# Editing a nanobody against an arylsulfate sulfotransferase-like protein

## The starting design

The starting design was a 126-residue nanobody (VHH) directed at an arylsulfate sulfotransferase-like protein from Hyphomicrobiales, of which the sequence below may be one domain.

Target sequence: MKSPVVKRSIVVAGHKTSVSLEEAFWNGMKEISGLRNMTLSELVGEIDGNRQQGNLSSAIRLFVLDYFKSRAMAAIQAEKVPAQ

Starting nanobody: QVQLVESGGGSVQAGGSLRLSCAASGNIGDLDIVGWFRQAPGKEREGVAALIIQFDSTYYADSVKGRFTVSLDNAKNTVYLQMNSLKPEDTALYYCAAENVGQSKSPGATARFQYWGQGTQVTVSA

Folding the sequences together gives this model.
């Protein structure tokens, strides 16, 4: 992955937290939060509250990767495709 | 809006190869997942391969693993499906489809992929 790491400040559980992620992961978080009708801070808070990783950035990367992988695999393994 | 146009279909003998192209209008990098699907006469449409664009990750149906390969050419705004060791069972109308996850409002929607091509025919003779 050739994307540079992008640092952003977000509020998690009332505290300002600095998170550094590659642009692809920021884009993924933005898309997932939009789909789930939540703010980026709310989604990060959910990941932080449920994480088993010691590092928040790593937990976010795994969350985004798992989300997109599961979605791609469901499209193939379900073998159901809308005729649109 | 994104429009997808498949090309590269045709007739080939068993054991042969074809490369399908899926050219996108607009920036293909704004899409999240590109899937290749096929529908044989009298059968339901099935997914054969998927590409997660931002992570360059590919996934394949068991029936095509080791024979088909998906790749992306960002400069040409095109996704390819390389099909090797073709079998008569691969005969079908092949579609590319694409999804922007942030624009999908329902996981249970019948049209999970928002953009579809018109399809390109692949015929493999014995």
């Amino acid at each position: 992955m050739k994307s540079p790491v992008v640092k952003r400040s977000i509020v998690v559980a009332g505290h300002k937290t600095s998170v550094s992620l590659e642009e692809a992961f920021w884009n993924g978080m933005k898309e997932i939060s939009g789909l789930r009708n939540m703010t980026l801070s709310e989604l990060v808070g959910e990941i932080d509250g449920n994480r088993q990783q010691g590092n928040l950035s790593s937990a976010i990367r795994l969350f985004v990767l798992d989300y997109f992988k599961s979605r791609a695999m469901a499209a193939i393994q379900a073998e159901k495709v809308p005729a649109q | 809006q994104v429009q997808l146009v498949e090309s590269g279909g045709g007739s080939v003998q068993a054991g042969g190869s074809l490369r399908l192209s899926c050219a996108a209008s607009g920036n293909i990098g704004d899409l999240d997942i590109v899937g290749w699907f096929r529908q044989a006469p009298g059968k339901e449409r099935e997914g054969v391969a998927a590409l997660i664009i931002q992570f360059d990750s590919t996934y394949y149906a068991d029936s095509v693993k080791g024979r088909f390969t998906v790749s992306l050419d960002n400069a040409k705004n095109t996704v390819y499906l390389q099909m090797n060791s073709l079998k008569p069972e691969d005969t079908a109308l092949y579609y590319c489809a694409a999804e922007n996850v942030g624009q999908s409002k329902s996981p249970g929607a019948t049209a999970r992929f928002q953009y579809w091509g018109q399809g390109t025919q692949v015929t493999v003779s014995a």

All structures and binding outcomes here came from computation, and none was measured. Numbering is sequential along each chain and follows no antibody scheme.

The nanobody sat on a largely helical surface. In CDR2, Phe55 covered a hydrophobic patch formed by the target's Ala24, Phe25, Val64, Leu65 and Phe68, while Ala50, Ile52 and Tyr59 followed the target helix from Phe68 to Ile76. CDR1 placed Asp32 against target Phe68, near the like-charged Glu31, and Ile33 against Arg71 and Ala72. CDR3 gathered around target Arg71, with a salt bridge from Glu99 and hydrogen bonds from Ser104 and Arg112.

Each step edited the nanobody and was compared with the working design, the best obtained up to that point.

## The CDR2 edge near target Ala24

Step 1 made the edit Gln54Lys, where the glutamine had rested against target Ala24. The result was a predicted gain, and this became the working design. The lysine kept that contact and added a salt bridge to target Glu31, probably a useful counter-charge for an acid that also lay near the nanobody's Asp32. CDR3 contacts shifted too: Pro107 met target Leu35, Thr110 met Ala74, and Ala111 formed a backbone-to-backbone hydrogen bond with Arg71, while Val101 left Arg71.

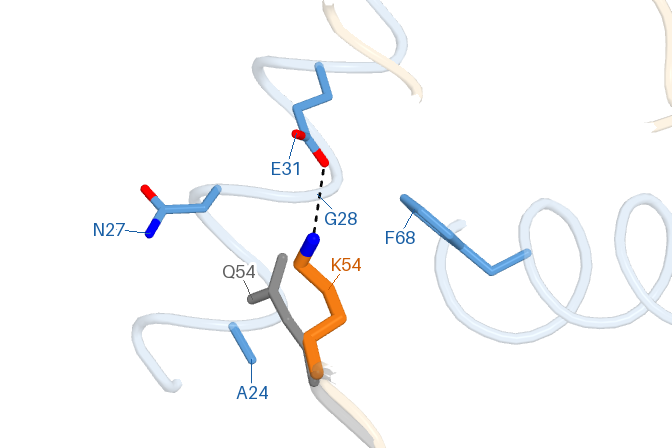
Gln54Lys near target Ala24, Glu31 and Phe68, with the old side chain in gray, the new one in orange and target residues in blue. The close-ups each come from a single predicted structure, whose polar contacts are dashed; the description keeps to bonds found in a majority of the models.

## CDR3 along the target helix

Step 2 introduced Thr110Ser at a residue lying against target Ala74. The edit was predicted to be tolerated without benefit, so threonine stayed. Serine held the same contact, suggesting that the extra methyl group mattered little.

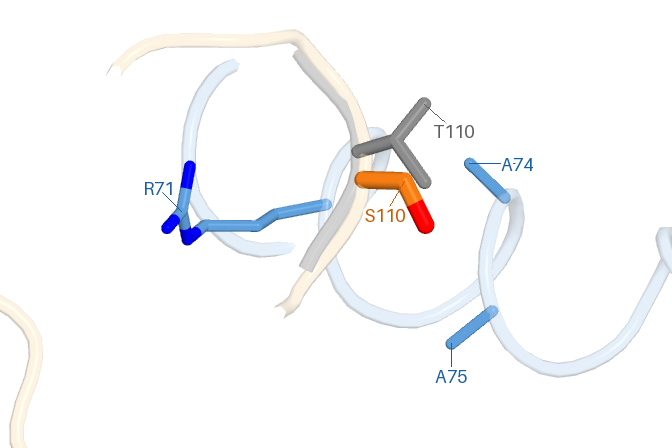
Thr110Ser beside target Arg71, Ala74 and Ala75.

Step 3 combined Pro107Asp, Ala109Gly and Thr110Arg. The proline had leaned on target Leu35, the alanine had grazed Ser70, Arg71 and Ala74, and the threonine had contacted Ala74. Together the edits were predicted to boost binding, and all three were carried forward. Arg110 retained Ala74 and reached target Glu79 to form a salt bridge. Asp107 and Gly109 made only faint contacts, and Gly108 lost a backbone hydrogen bond to target Arg71. The new charge pair is a plausible explanation, although no variant isolated it.

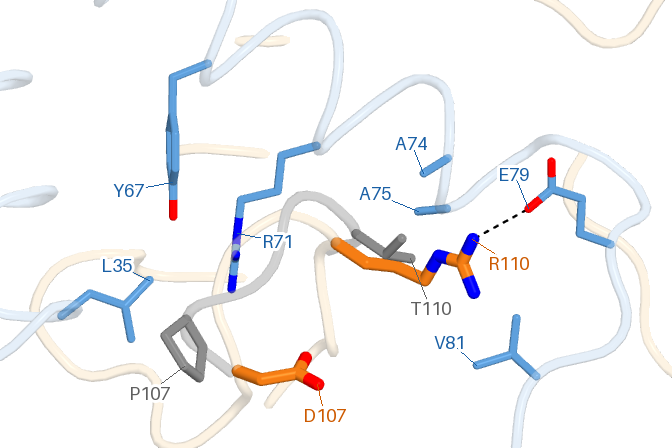
Thr110Arg and Pro107Asp with target Leu35, Arg71, Ala74 and Glu79.

Step 4 brought in Gly102Arg, Ser106Asn and Ala111Pro. Gly102 had been at the fringe of target Glu31 and Ser106 at that of Leu35 and Arg71, while Ala111 lay against Arg71 and hydrogen-bonded to its backbone. A large predicted loss followed. Arg102 met Glu31 without a salt bridge, and Asn106 remained peripheral. Pro111 touched Arg71, Ala74 and Ala75, but proline has no amide hydrogen to donate and the backbone bond disappeared, which may have contributed.

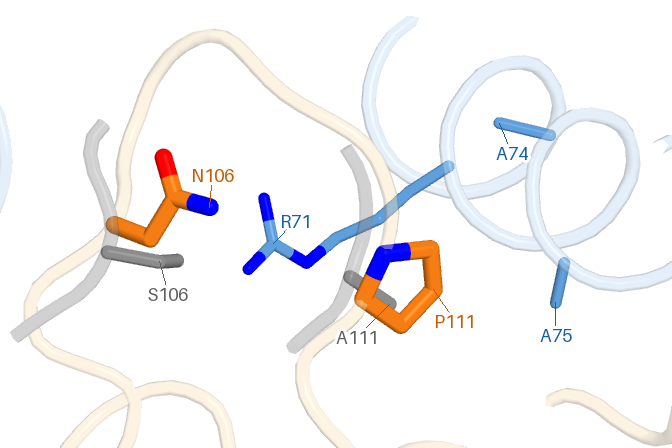
Ala111Pro and Ser106Asn near target Arg71, Ala74 and Ala75.

Step 5 tested Ser104Tyr, Gly109Gln and Phe113Met. Ser104 had hydrogen-bonded to target Arg71, Gly109 had skimmed the helix, and Phe113 had covered Ala75. The set was predicted to diminish binding. Tyr104 lost the hydrogen bond, Gln109 found no stable partner, and Met113 only brushed Ala75. Arg110 also left target Ala74 and Ala111 lost its backbone bond, suggesting a general loosening of the loop.

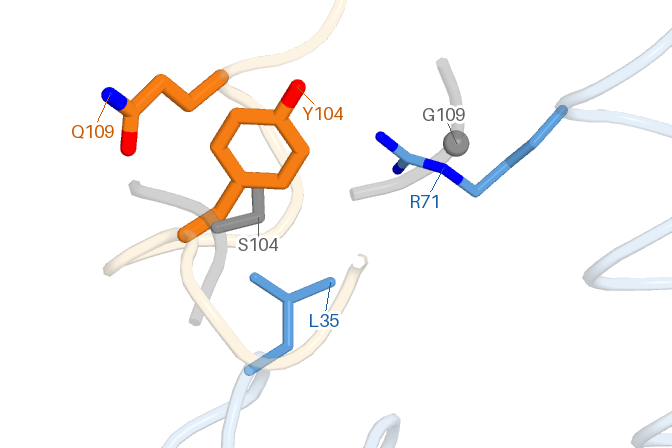
Ser104Tyr and Gly109Gln near target Leu35 and Arg71.

## The three loops around target Phe68 and Arg71

Step 6 comprised Ile52Tyr, Arg110Phe and Ala111Ile. Ile52 had sat against target Phe68 and Ala72, Arg110 against Ala74 and Glu79, and Ala111 against Arg71. The combination was predicted to be severely damaging. No reliable binding arrangement emerged, so new contacts could not be assigned. Crowding at positions 52 and 111 is a possible cause, as is phenylalanine's inability to form the salt bridge.

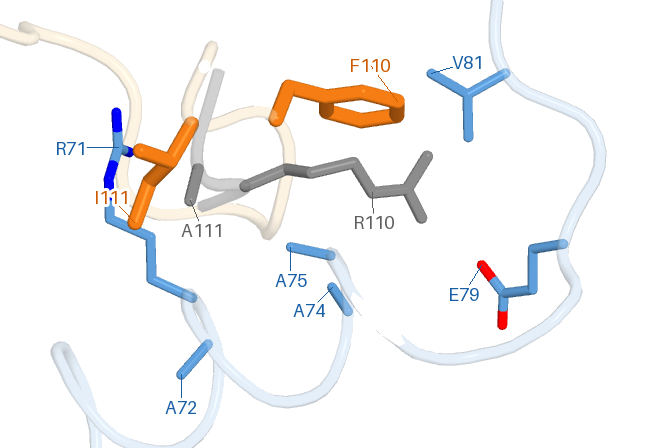
Arg110Phe and Ala111Ile, laid onto the working design's pose, with target Arg71, Ala74 and Glu79.

Step 7 applied Asp32Asn, Arg110Gly and Arg112Asn. Asp32 had contacted target Phe68 near Glu31, Arg110 had engaged Ala74 and Glu79, and Arg112 by now only grazed Arg71. This gave a large predicted loss. Asn32 hydrogen-bonded to Glu31 and Asn112 stayed marginal, but Gly110 could not reach Glu79, and neither position 32 nor Val101 still held Phe68. Those losses apparently outweighed the relief of like charges at position 32.

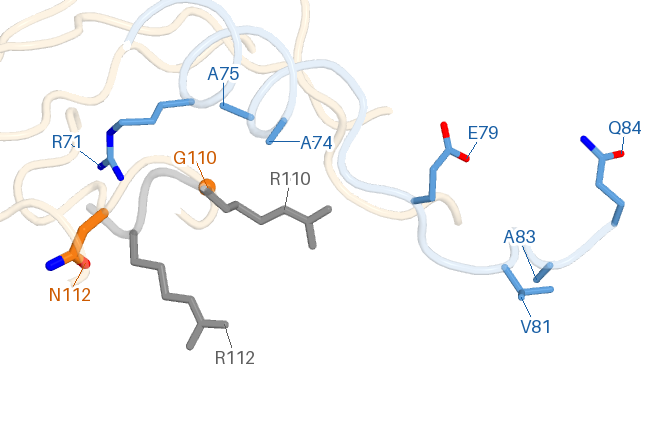
Arg110Gly and Arg112Asn with target Arg71, Ala74 and Glu79.

Step 8 joined Tyr59Trp, Val101Trp and Phe113Gln. Tyr59 had lain across target Lys69 and Met73, Val101 against Phe68, and Phe113 against Ala75. Predicted binding fell sharply, and the nanobody could not be placed with confidence. The tryptophans may have been too bulky, and glutamine would offer less nonpolar cover for Ala75, but the effects could not be separated.

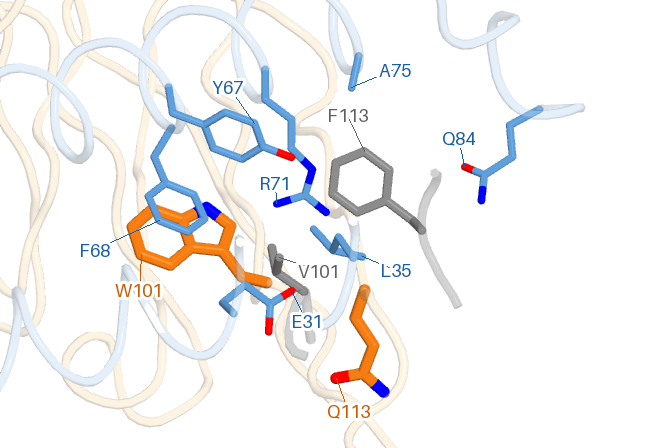
Val101Trp and Phe113Gln near target Phe68, Arg71 and Ala75.

## The surroundings of target Glu31 and Arg71

Step 9 combined Lys54Met with Gly102Arg and Ala111Pro. Lys54 had contacted target Ala24 and paired with Glu31, Gly102 had only neared Glu31, and Ala111 had bonded to the Arg71 backbone. The outcome was predicted to be neutral, and the working design stood. Met54 moved onto target Gly28 and Phe68, while Pro111 touched Arg71 and Ala75 without the backbone bond. Arg102 took over the Glu31 salt bridge, added a backbone hydrogen bond there, and contacted Gly34 and the like-charged Lys30. One cation appeared to substitute for the other.

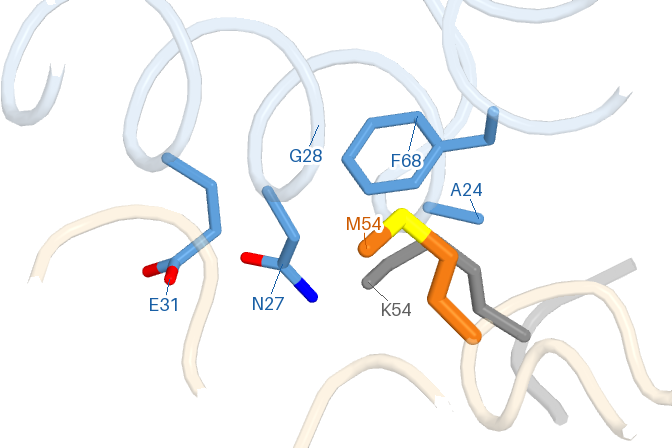
Lys54Met with target Ala24, Gly28, Glu31 and Phe68.

Step 10 reversed a charge with Arg112Glu, at a residue only loosely touching target Arg71. This was predicted to be tolerated, but it was not adopted. Glutamate remained equally peripheral, which probably explains why its opposite charge brought no gain. Ser104 lost its hydrogen bond to Arg71 without an evident net cost.

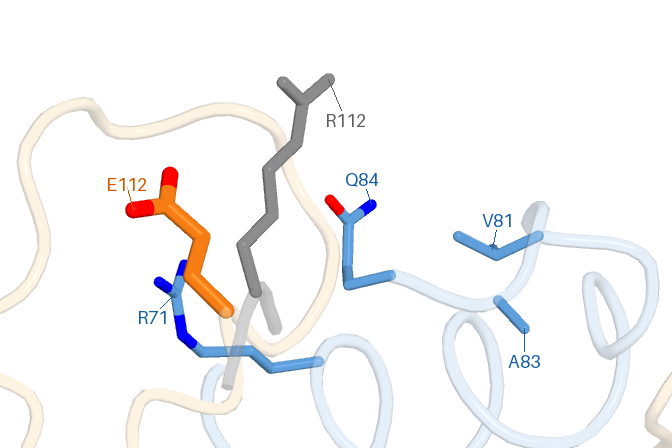
Arg112Glu near target Arg71, Val81, Ala83 and Gln84.

Step 11 used Val101Ile, Gly102Arg and Ala111Pro, whose original residues had contacted target Phe68, bordered Glu31 and bonded to Arg71, respectively. The result was a predicted loss. Ile101 spread across Glu31, Tyr67, Phe68 and Arg71, yet Pro111 again lacked the backbone bond and Arg102 met Glu31 without a salt bridge. Broader contact seemingly did not compensate.

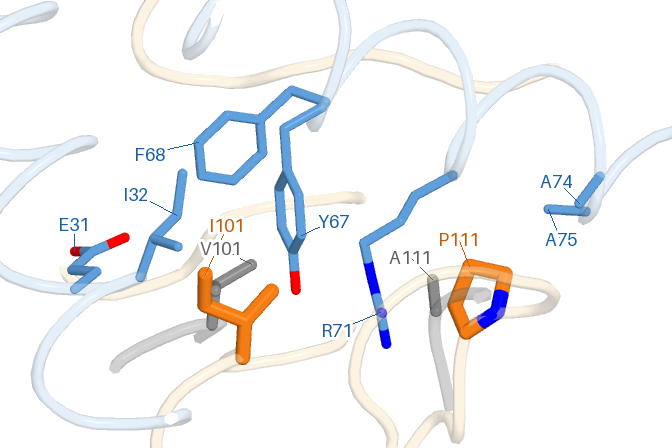
Val101Ile and Ala111Pro with target Glu31, Tyr67, Phe68 and Arg71.

Step 12 made Gly102Arg alone, where glycine had scarcely reached target Glu31. The edit was predicted to be damaging. Arginine lay against Glu31 but formed no salt bridge. It had formed one only when Lys54 was absent, suggesting that this acid had room for a single cationic partner.

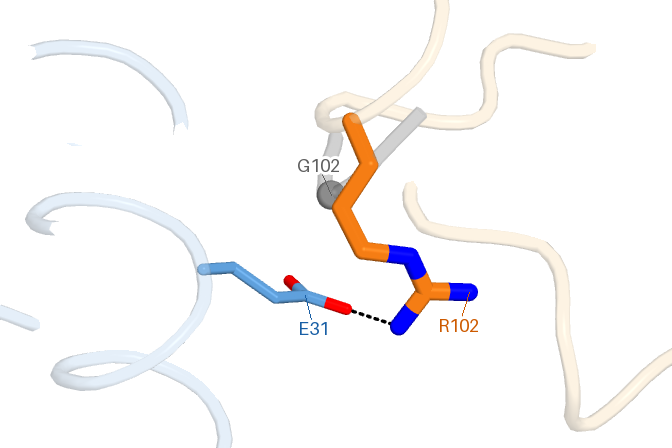
Gly102Arg beside target Glu31.

## The helix face from target Phe68 to Ala75

Step 13 introduced Tyr59Leu, Val101Gln and Phe113Leu, replacing residues that had covered target Lys69 and Met73, Phe68, and Ala75, respectively. These edits were predicted to diminish binding greatly. Leu59 traded Lys69 for Ala72, Leu113 retained Ala75, and Gln101 left Phe68. Asp32 also left Phe68, gaining a salt bridge to Arg71, and Lys54 shifted from Ala24 to Phe68. Disturbed nonpolar contact along the helix probably cost more than the new charge pair returned.

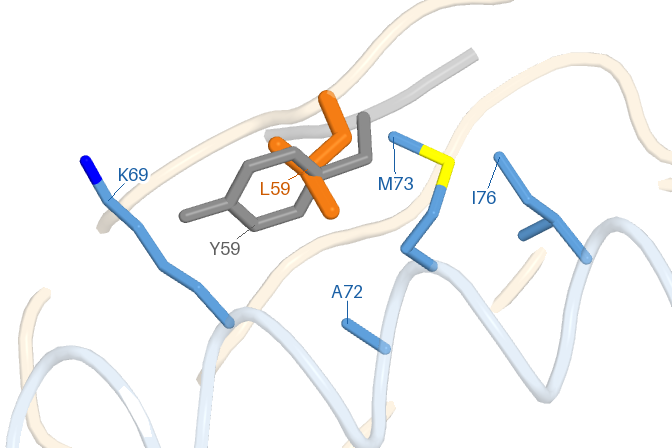
Tyr59Leu with target Lys69, Ala72, Met73 and Ile76.

Step 14 tested Ile52Pro, Asn100Asp and Arg112Gly. Ile52 had spanned target Phe68 and Ala72, whereas Asn100 and Arg112 had lightly touched Glu31 and Arg71, respectively. The predicted loss was large. Pro52 kept only Ala72, Asp100 put negative charge near Glu31, Gly112 had no steady contact, and Ala111 lost its backbone bond. Reduced cover of Phe68 and charge repulsion may both have played a part.

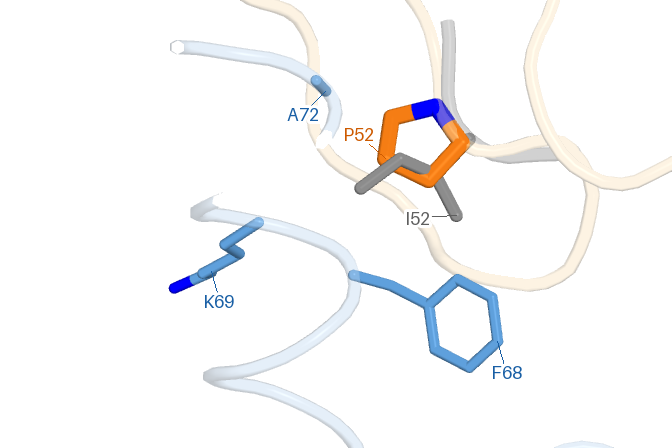
Ile52Pro with target Phe68, Lys69 and Ala72.

## Nanobody positions 54 and 111

Step 15 made the single edit Lys54Arg at the residue contacting target Ala24 and Glu31. It was predicted to be severely damaging, and no dependable complex was obtained. Positive charge alone was therefore insufficient. The broad guanidinium group may fit less well than lysine's slender chain, but no contacts were available to confirm this.

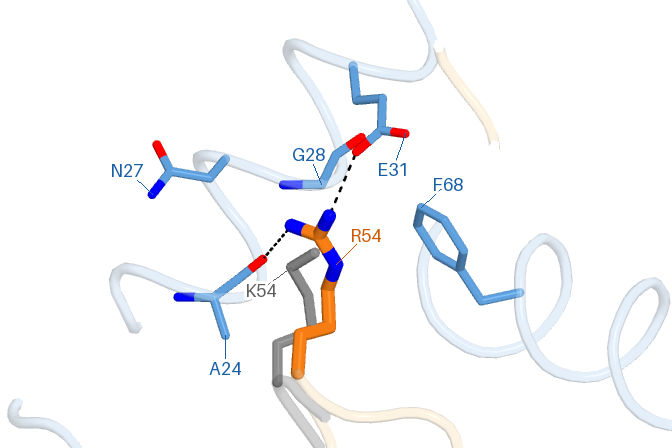
Lys54Arg with target Ala24, Gly28, Glu31 and Phe68.

Step 16 made Ala111Ile, where alanine had nestled against target Arg71 and bonded to its backbone. A large predicted loss resulted, with the nanobody's placement left uncertain. A branched side chain probably could not fit so close to the helix, and this edit alone could have accounted for the outcome of step 6.

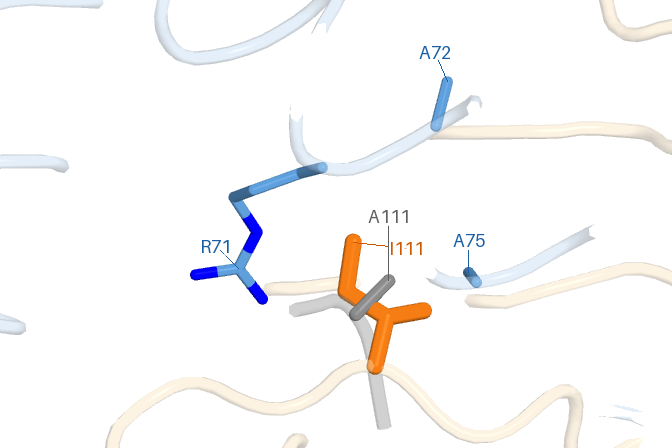
Ala111Ile near target Arg71, Ala72 and Ala75.

## The hydrophobic patch around target Phe25

Step 17 combined Phe55Leu, Gly108Tyr and Gly109Ser. Phe55 had covered the hydrophobic patch, Gly108 had skirted target Leu35, Tyr67 and Arg71, and Gly109 had skimmed Ser70, Arg71 and Ala74. The set was predicted to be highly damaging and yielded no trustworthy pose. Leucine may have underfilled the patch, or replacing both glycines may have strained CDR3.

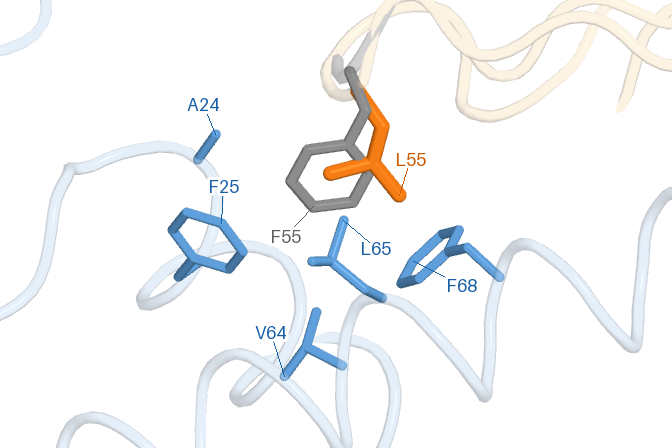
Phe55Leu, laid onto the working design's pose, with target Ala24, Phe25, Val64, Leu65 and Phe68.

Step 18 brought together Phe55Arg, Val101Ile and Ser104Asp. The original residues had contacted the patch, target Phe68 and target Arg71, respectively. Predicted binding dropped steeply, and the complex could not be modelled reliably. Placing a charge in the nonpolar patch was a likely liability, although it was not tested alone.

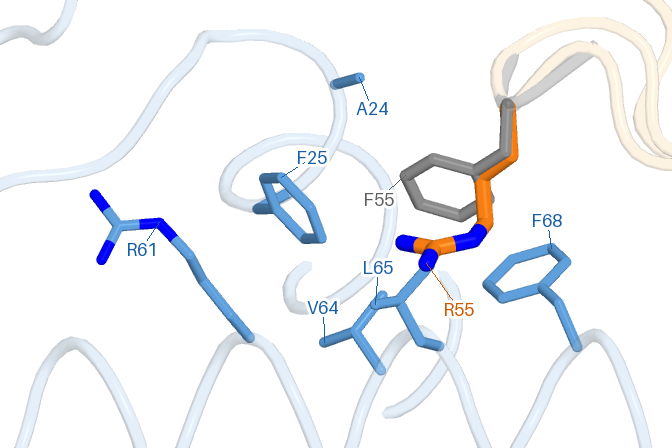
Phe55Arg, laid onto the working design's pose, with target Phe25, Arg61, Val64, Leu65 and Phe68.

Step 19 applied Ile33Thr, Phe55Met and Gly109Asp. Ile33 had rested on target Arg71 and Ala72, Phe55 on the patch, and Gly109 lightly on the helix. The outcome was a large predicted loss, again without a credible pose. Methionine may not reproduce the ring's broad, flat surface, but the accompanying edits could also have been responsible.

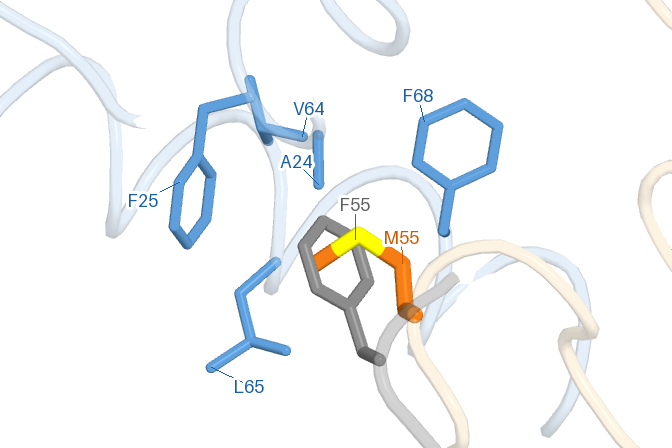
Phe55Met with target Ala24, Phe25, Val64, Leu65 and Phe68.

## The resulting interface

The best design was that of step 3, carrying Gln54Lys, Pro107Asp, Ala109Gly and Thr110Arg. It showed a large predicted gain over the start, with moderate confidence in the modelled interface.

Final nanobody: QVQLVESGGGSVQAGGSLRLSCAASGNIGDLDIVGWFRQAPGKEREGVAALIIKFDSTYYADSVKGRFTVSLDNAKNTVYLQMNSLKPEDTALYYCAAENVGQSKSDGGRARFQYWGQGTQVTVSA

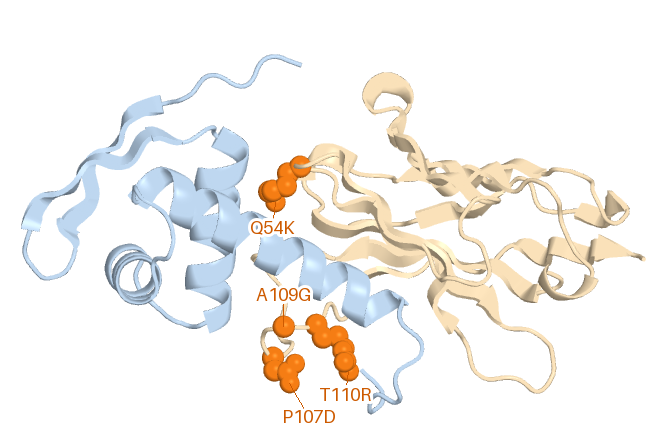
The whole final complex, with the target in pale blue, the nanobody in pale orange and the side chains that differ from the start as orange spheres.

The predictions favored a nonpolar core with positive charges at its edges. Phe55 covered the target's hydrophobic patch, while Ile33, Ala50, Ile52, Tyr59, Val101 and Phe113 lined the helix from target Phe68 to Ile76. Every variant that altered Phe55, Ile52, Tyr59, Val101 or Phe113 lost predicted binding, though always alongside other edits.

At the edges, the predictions favored lysine at nanobody position 54 for target Glu31, and a design with arginine at position 110 for target Glu79. Target Arg71 was held by Glu99, Ser104 and a small Ala111 able to bond through its backbone, while position 112 accepted either charge.

The clearest edits to avoid, each predicted to be damaging on its own, were arginine at 54, isoleucine at 111, and arginine at 102 while Lys54 already paired with target Glu31.